Client: Which surface does this minibinder cover on its target, a gammaproteobacterial transcriptional repressor of glutathione detoxification?

The target sequence is: MARSCNFDRQEKLILAMELFWRKGFAETSIADLVEHLGINRFSLYNSFGDKQSLYRECLRFYLDHFSFGTQEQLLHPQAGLVDILTYLARFVALQREQKYGCFMQNALMEKCLDDDCVQQECQRRFAQLQSTFTQVLTHSQSQGELSLSVQPEALAAFLVLQLQGIRVLGKAKEYTLLDNAFGVLSEYLKRLALTPLNPVDGE

The starting binder is: SRIEELRRKMERAAEKLDSGTEEKLRKLREAARNGGSEEEFRYQVAEYHKMENEVAREYVEAARELREEEQ

Structure prediction before any mutation:
């Protein structure tokens, strides 16, 4: 019963997310949504509320389903600095997934000043990213891999900053610039290590 | 040459990554049409991310080797 209703609603949500992802909030009209979703205007409003409510739900769906798994390697209890380096290297390579950019970053750039809910969702994700990096860095310190003079939350914040820049350069297809900048970041992190970092399969 | 081989590996990996957004959307739409649950959506995306991480690893490895060859 609820699953059947949620199926039809979820399909329409995914279609709306695709359209917003490709065109952005402002350039997506109600008529565009009606046509793309294949439902009438009345059904659209009854199911999702207004365009802004639908957009917010699309952002939540993206965060729940599209960003799941990319940080999984950092959630293991034994993850340390080498895993951060491996994660970052793969993150740089993954920017070649270029179709529409990052939905969350797009939403931040277009809607953050106009929609407190979008701003809060982005802030929550940034806090989650910082928390994940902080836990991994703190674990590395407990294992003698990273100096205790390093401030884990501050370094984690720096890494969150780097992720946003990496996405911007990736969206612009500035791959040489990105690779060069990552080289500097990678060397900086390696110099913080108290033990050799020689990931065979990564960097 | 070894340099050309590494560049081809990187290009092939990049091409596989290029379609990732469209493939994930296609899989999610298909799952929704076929009655998939929230857990099924998460599984489908996680499996795709696993493949993407393997391809990204191949790219990173080839890029590192290329830098060493060009020194």
């Amino acid at each position: 019963m609820a699953r059947s209703c949620n199926f039809d609603r979820q399909e329409k949500l995914i279609l709306a997310m695709e359209l917003f992802w490709r065109k952005g909030f402002a350039e997506t009209s109600i008529a565009d949504l009606v046509e793309h979703l294949g439902i009438n205007r009345f059904s659209l409003y009854n199911s999702f509320g207004d365009k802004q409510s639908l957009y917010r739900e699309c952002l939540r769906f993206y965060l729940d389903h599209f960003s799941f798994g990319t940080q999984e390697q950092l959630l293991h209890p034994q993850a340390g600095l080498v895993d951060i380096l491996t994660y970052l290297a793969r993150f740089v390579a993954l920017q070649r997934e270029q179709k529409y950019g990052c939905f969350m970053q797009n939403a931040l750039m277009e809607k953050c000043l106009d929609d407190d809910c979008v701003q809060q969702e982005c802030q929550r994700r940034f806090a989650q990213l910082q928390s994940t990096f902080t836990q991994v860095l703190t674990h590395s310190q407990s294992q003698g891999e990273l100096s205790l003079s390093v401030q884990p939350e501050a370094l984690a914040a720096f890494l969150v900053l780097q992720l946003q820049g990496i996405r911007v350069l990736g969206k612009a297809k500035e791959y040489t610039l990105l690779d060069n900048a990552f080289g500097v970041l990678s060397e900086y992190l390696k110099r913080l290590a108290l033990t050799p970092l020689n990931p065979v399969d990564g960097e | 040459s070894r340099i050309e081989e590494l560049r081809r590996k990187m290009e092939r990996a990049a091409e596989k990554l290029d379609s990732g957004t469209e493939e994930k959307l296609r899989k999610l739409r298909e799952a929704a049409r076929n009655g998939g649950s929230e857990e099924e959506f998460r599984y489908q995306v996680a499996e795709y991310h696993k493949m993407e991480n393997e391809v990204a690893r191949e790219y990173v490895e080839a890029a590192r080797e290329l830098r060493e060859e060009e020194q």

Consultant: Its two helices cover a mostly helical surface with adjoining loops, where aromatic and aliphatic side chains lie among charged ones. All structures and effects on binding here are computational predictions, not measurements.

Client: What happens with E38A and E61R together?

Consultant: Predicted affinity is far lower. In the binder's second helix, Glu38 hydrogen-bonds to target His65, while Glu61 only grazes the target's tail. The variant cannot be placed reliably, and neither substitution can be blamed alone.

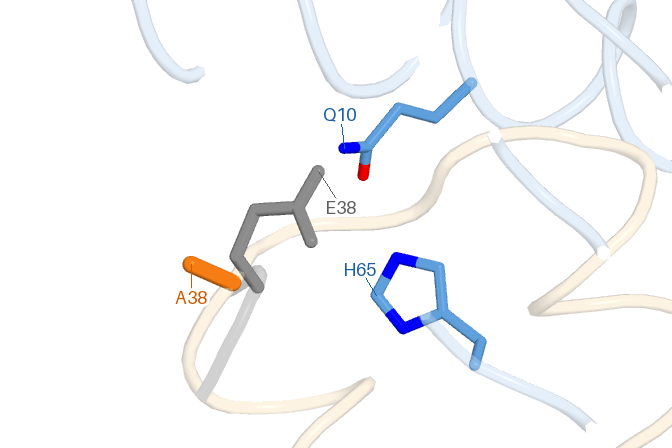
E38A is overlaid on the earlier pose, with the old side chain gray, the new one orange, and target Gln10 and His65 blue. Throughout, dashed lines are the polar contacts of just the one model drawn; the text counts only contacts that most of the models share.

Client: And R42Y, on the same helix?

Consultant: It gives much lower predicted affinity. Binder Arg42 only brushes target Asp64, His65 and Phe68, and the variant has no dependable pose, so the contacts leave the drop unexplained.

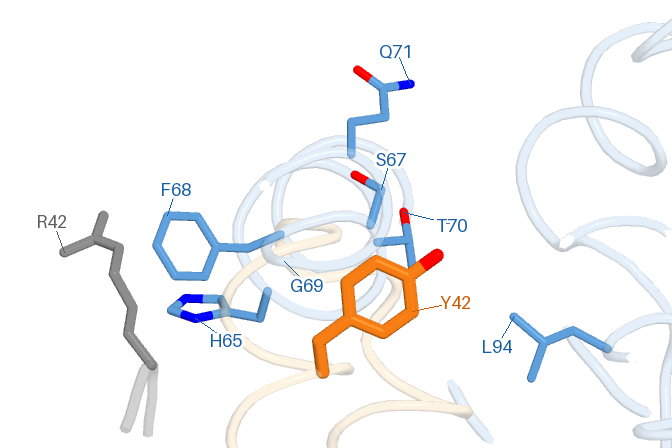
R42Y is overlaid on the earlier pose near target His65, Ser67 and Phe68.

Client: What about Y59G?

Consultant: Predicted affinity falls sharply. Binder Tyr59 rests against target Ala93 and Arg96 and hydrogen-bonds to the latter. With glycine, no convincing complex forms. Losing the ring and hydroxyl probably matters, and glycine may also loosen the second helix.

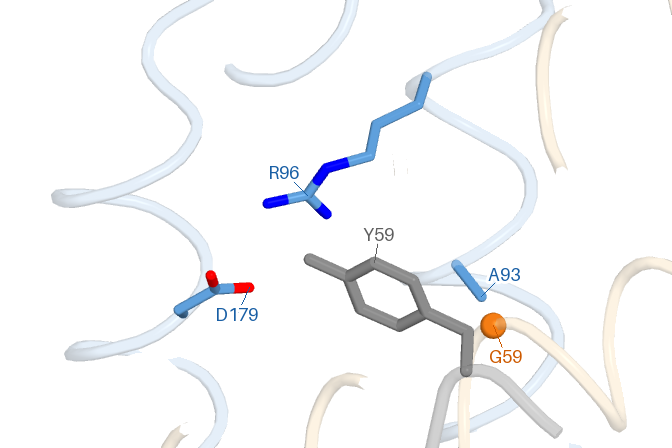
Y59G is shown with target Ala93, Arg96 and Asp179.

Client: How does F41H fare?

Consultant: Predicted affinity is essentially unchanged, so the starting design remains the reference. Phe41, in the second helix, touches target Gln10 and His65. Histidine keeps only the Gln10 contact, and binder His49 loses its hydrogen bond to the backbone of target Phe66. Another flat ring seems tolerable here.

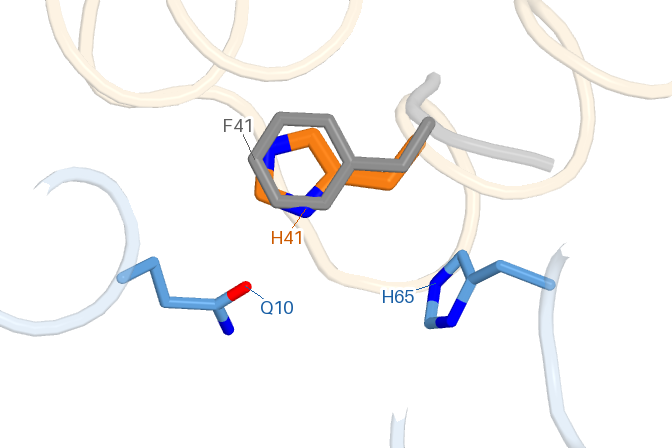
F41H is shown with target Gln10 and His65.

Client: And L28N, in the first helix?

Consultant: This variant has far lower predicted affinity. Binder Leu28 nestles against target Ile14 and Phe66, whereas the asparagine variant has no reliable placement. A polar amide probably suits that greasy patch poorly.

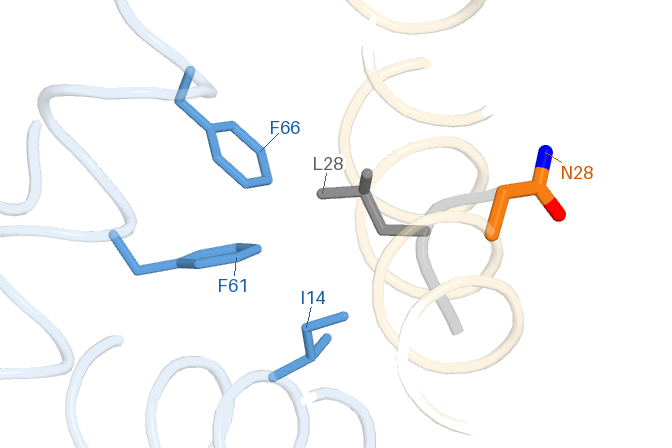
L28N is overlaid on the earlier pose beside target Ile14, Phe61 and Phe66.

Client: What does H49L do?

Consultant: It lowers predicted affinity greatly. His49, in the second helix, contacts target Phe66 and hydrogen-bonds to the backbone of Phe66 and Phe68. Leucine's side chain cannot form such bonds, which may explain why the variant's pose is uncertain.

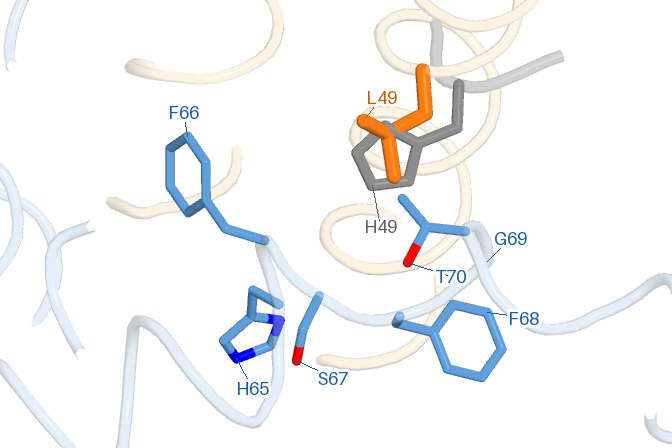
H49L is overlaid on the earlier pose beside target residues His65 through Thr70.

Client: What about L17M?

Consultant: Predicted affinity is higher, and this variant becomes the reference. Leu17, in the first helix, lies against target Leu94 and Arg96. Methionine keeps both and reaches Ala93 too, suggesting that a longer, flexible hydrophobic chain fits this patch better.

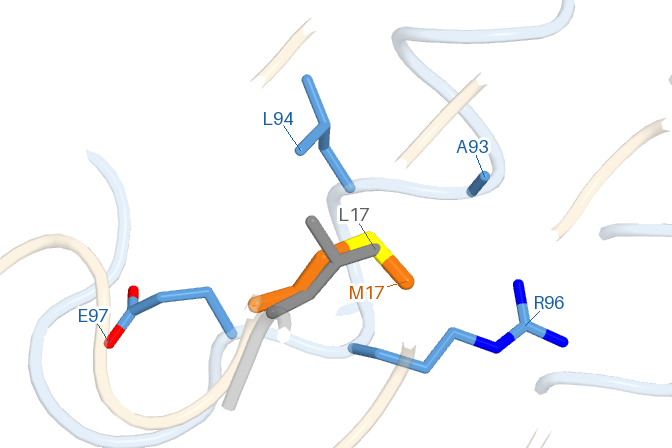
L17M is shown with target Ala93, Leu94, Arg96 and Glu97.

Client: On that reference, how does E38H do?

Consultant: Its predicted affinity is lower. Binder Glu38 now only skims target His65, and histidine finds no lasting partner. Elsewhere, binder Thr21 gains a hydrogen bond to the backbone of target Glu97, and binder Phe41 meets His65, so the contacts do not readily explain the decline.

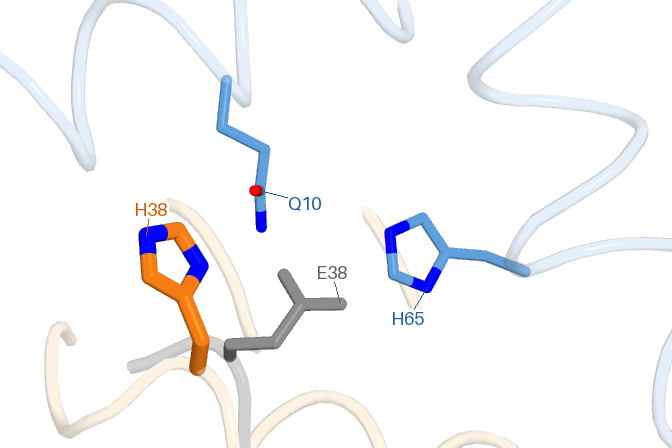
E38H is shown with target Gln10 and His65.

Client: And T21N?

Consultant: Predicted affinity drops below the reference's. Thr21, in the first helix, touches target Trp21, Glu97 and Tyr100, while asparagine retains only Glu97. Binder Met17 and Glu52 gain contact with Glu97, but apparently this does not make up for losing the aromatic neighbors.

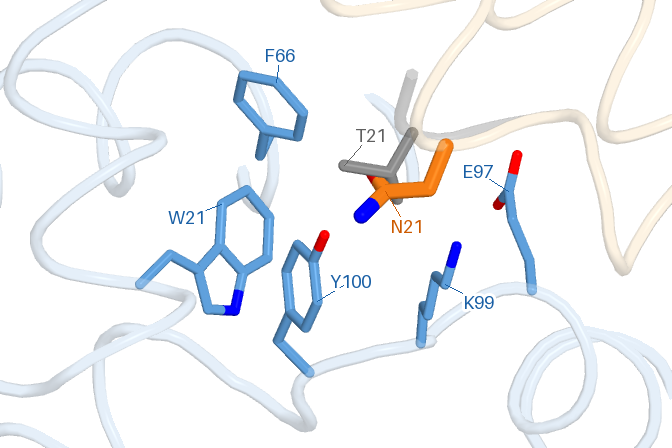
T21N is shown with target Trp21, Phe66, Glu97, Lys99 and Tyr100.

Client: What happens with F41K?

Consultant: Predicted affinity is much lower. Binder Phe41 leans on target Gln10, and lysine hydrogen-bonds to it instead, as does binder Glu38. Since histidine is tolerated in the starting design, a ring may matter more here than added hydrogen bonds.

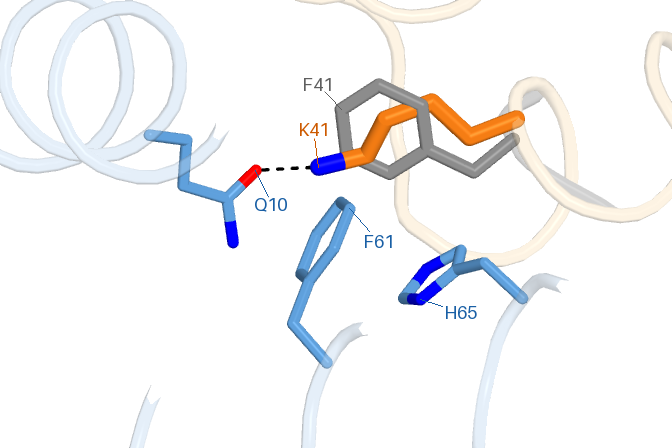
F41K is shown with target Gln10, Phe61 and His65.

Client: How about Q44E with R57D?

Consultant: The pair gives higher predicted affinity, and both substitutions join L17M in the reference. In the second helix, position 44 has no persistent target contact before or after. Binder Arg57 sits near the likewise positive target Arg90, whereas aspartate forms a salt bridge with it, and binder Asn53 also comes against Arg90. Turning repulsion into attraction is a plausible reason, though neither substitution is tested alone.

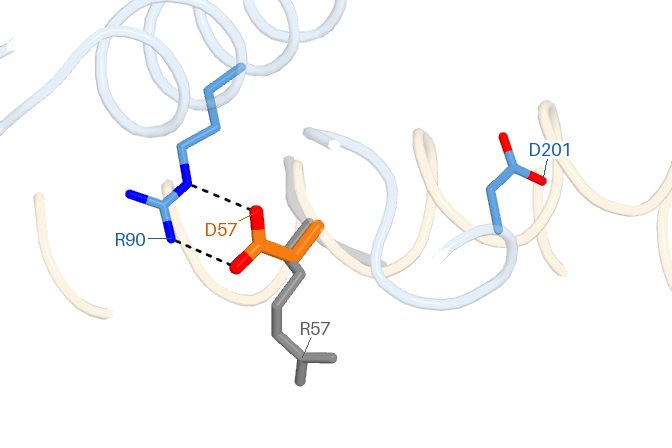
R57D is shown with target Arg90 and Asp201.

Client: And M17Q with R42A?

Consultant: Predicted affinity is far lower. Binder Met17 contacts target Ala93, Leu94 and Arg96, while binder Arg42 just grazes target His65. The variant has no trustworthy pose. A polar glutamine may suit the patch poorly, but R42Y also fares badly, so either substitution could be responsible.

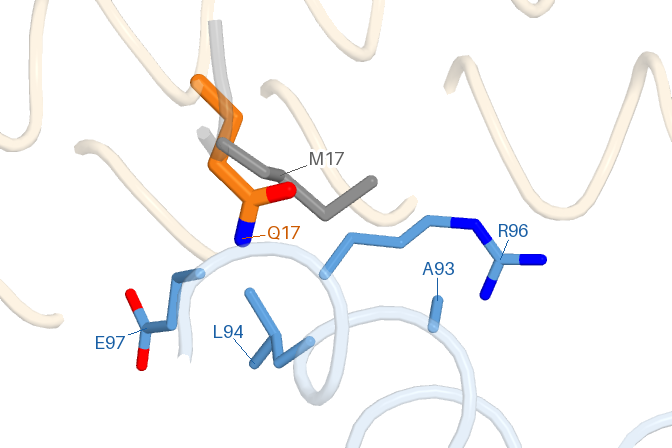
M17Q is overlaid on the earlier pose near target Ala93, Leu94, Arg96 and Glu97.

Client: What does N53D do?

Consultant: It brings a steep fall in predicted affinity. Asn53, in the second helix, touches target Arg90, but aspartate holds no steady contact. The binder shifts, and its Thr21 and His49 lose hydrogen bonds to the target backbone. Crowding negative charge beside binder Glu52 and Asp57 might be the cause.

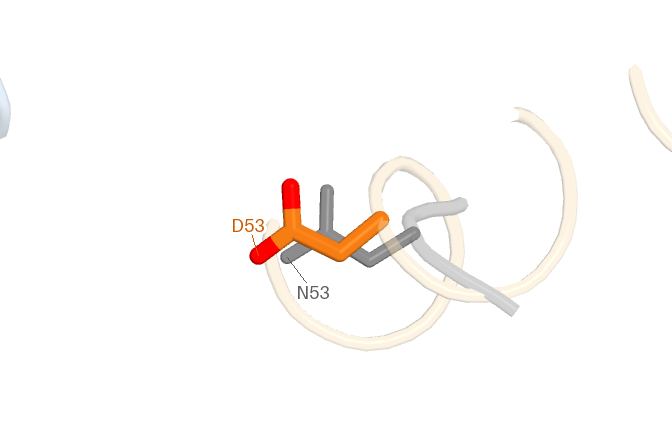
N53D is shown with the old binder laid onto the new pose and no target residue close enough to draw.

Client: What about E38Q with A56I?

Consultant: Together they leave predicted affinity much lower. Binder residue 38 switches its hydrogen bond from target His65 to Gln10. Binder Ile56 touches target Arg90 and Leu94, as alanine does, but binder Met17 loses Leu94, Asn53 loses Arg90, and His49 loses its bond to the target's Phe66 backbone. Extra bulk may push these partners apart, though the substitutions cannot be separated.

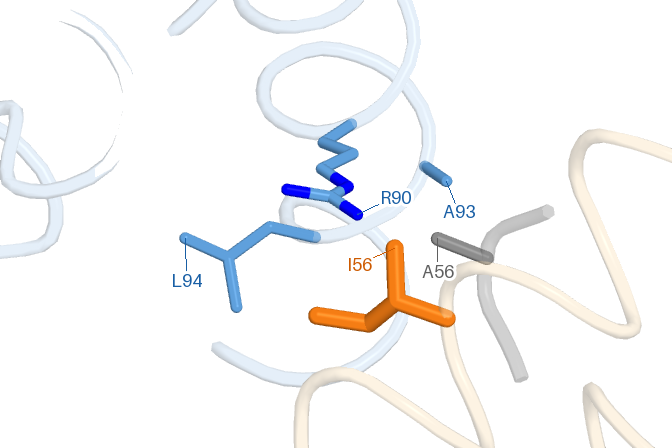
A56I is shown with target Arg90, Ala93 and Leu94.

Client: And E52K?

Consultant: Predicted affinity is higher, making this the reference. Glu52, in the second helix, lies on target Leu94 near the similarly negative Glu97. Lysine keeps the Leu94 contact and forms a salt bridge with Glu97. That probably outweighs binder Asp18 moving near Glu97, and binder Thr21 and His49 losing their bonds to the backbone of target Glu97 and Phe66.

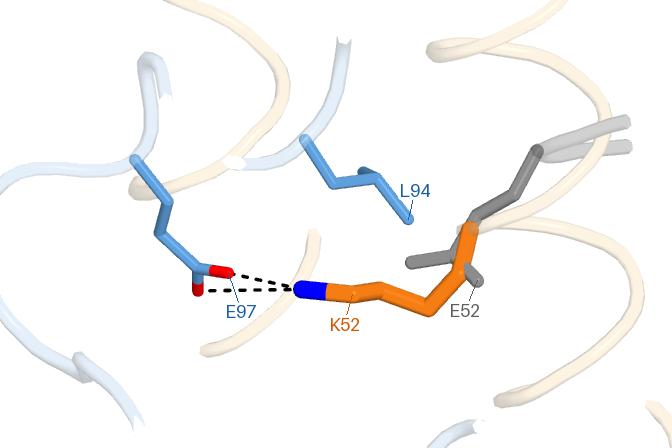
E52K is shown with target Leu94 and Glu97.

Client: Which design is best overall?

Consultant: The one carrying L17M, Q44E, E52K and R57D. Its predicted affinity is far higher than the starting design's, and its interface is modelled with confidence.

Its sequence is: SRIEELRRKMERAAEKMDSGTEEKLRKLREAARNGGSEEEFRYEVAEYHKMKNEVADEYVEAARELREEEQ

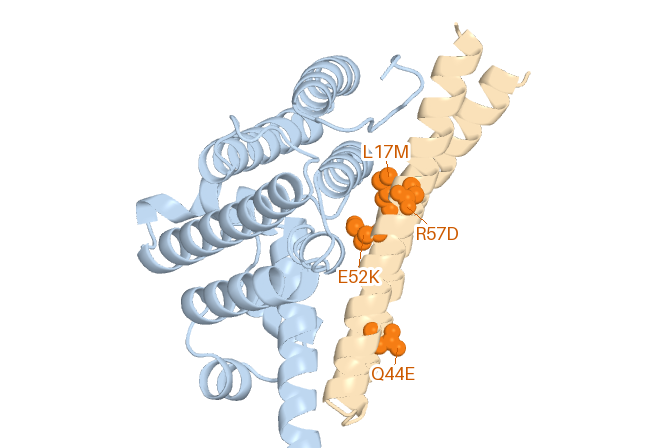
The whole final complex is shown with the target pale blue, the binder pale orange, and side chains that differ from the start as orange spheres.

Client: So what does this target want from a binder?

Consultant: The predictions favor hydrophobic side chains at binder positions 17 and 28, with methionine against target Ala93 and Leu94 and leucine against target Phe66. On the binder, they also favor threonine at 21, a ring at 41, and His49 and Tyr59, which combine packing with hydrogen bonds. Charges do best when complementary: lysine at 52 facing target Glu97 and, on the evidence of a paired substitution, aspartate at 57 facing target Arg90.

They argue against asparagine at binder position 21 or 28, lysine at 41, leucine at 49, aspartate at 53, glycine at 59 and possibly bulk at 56. They also favor keeping binder Glu38 and Arg42, since every variant replacing either has lower predicted affinity, despite their modest contacts.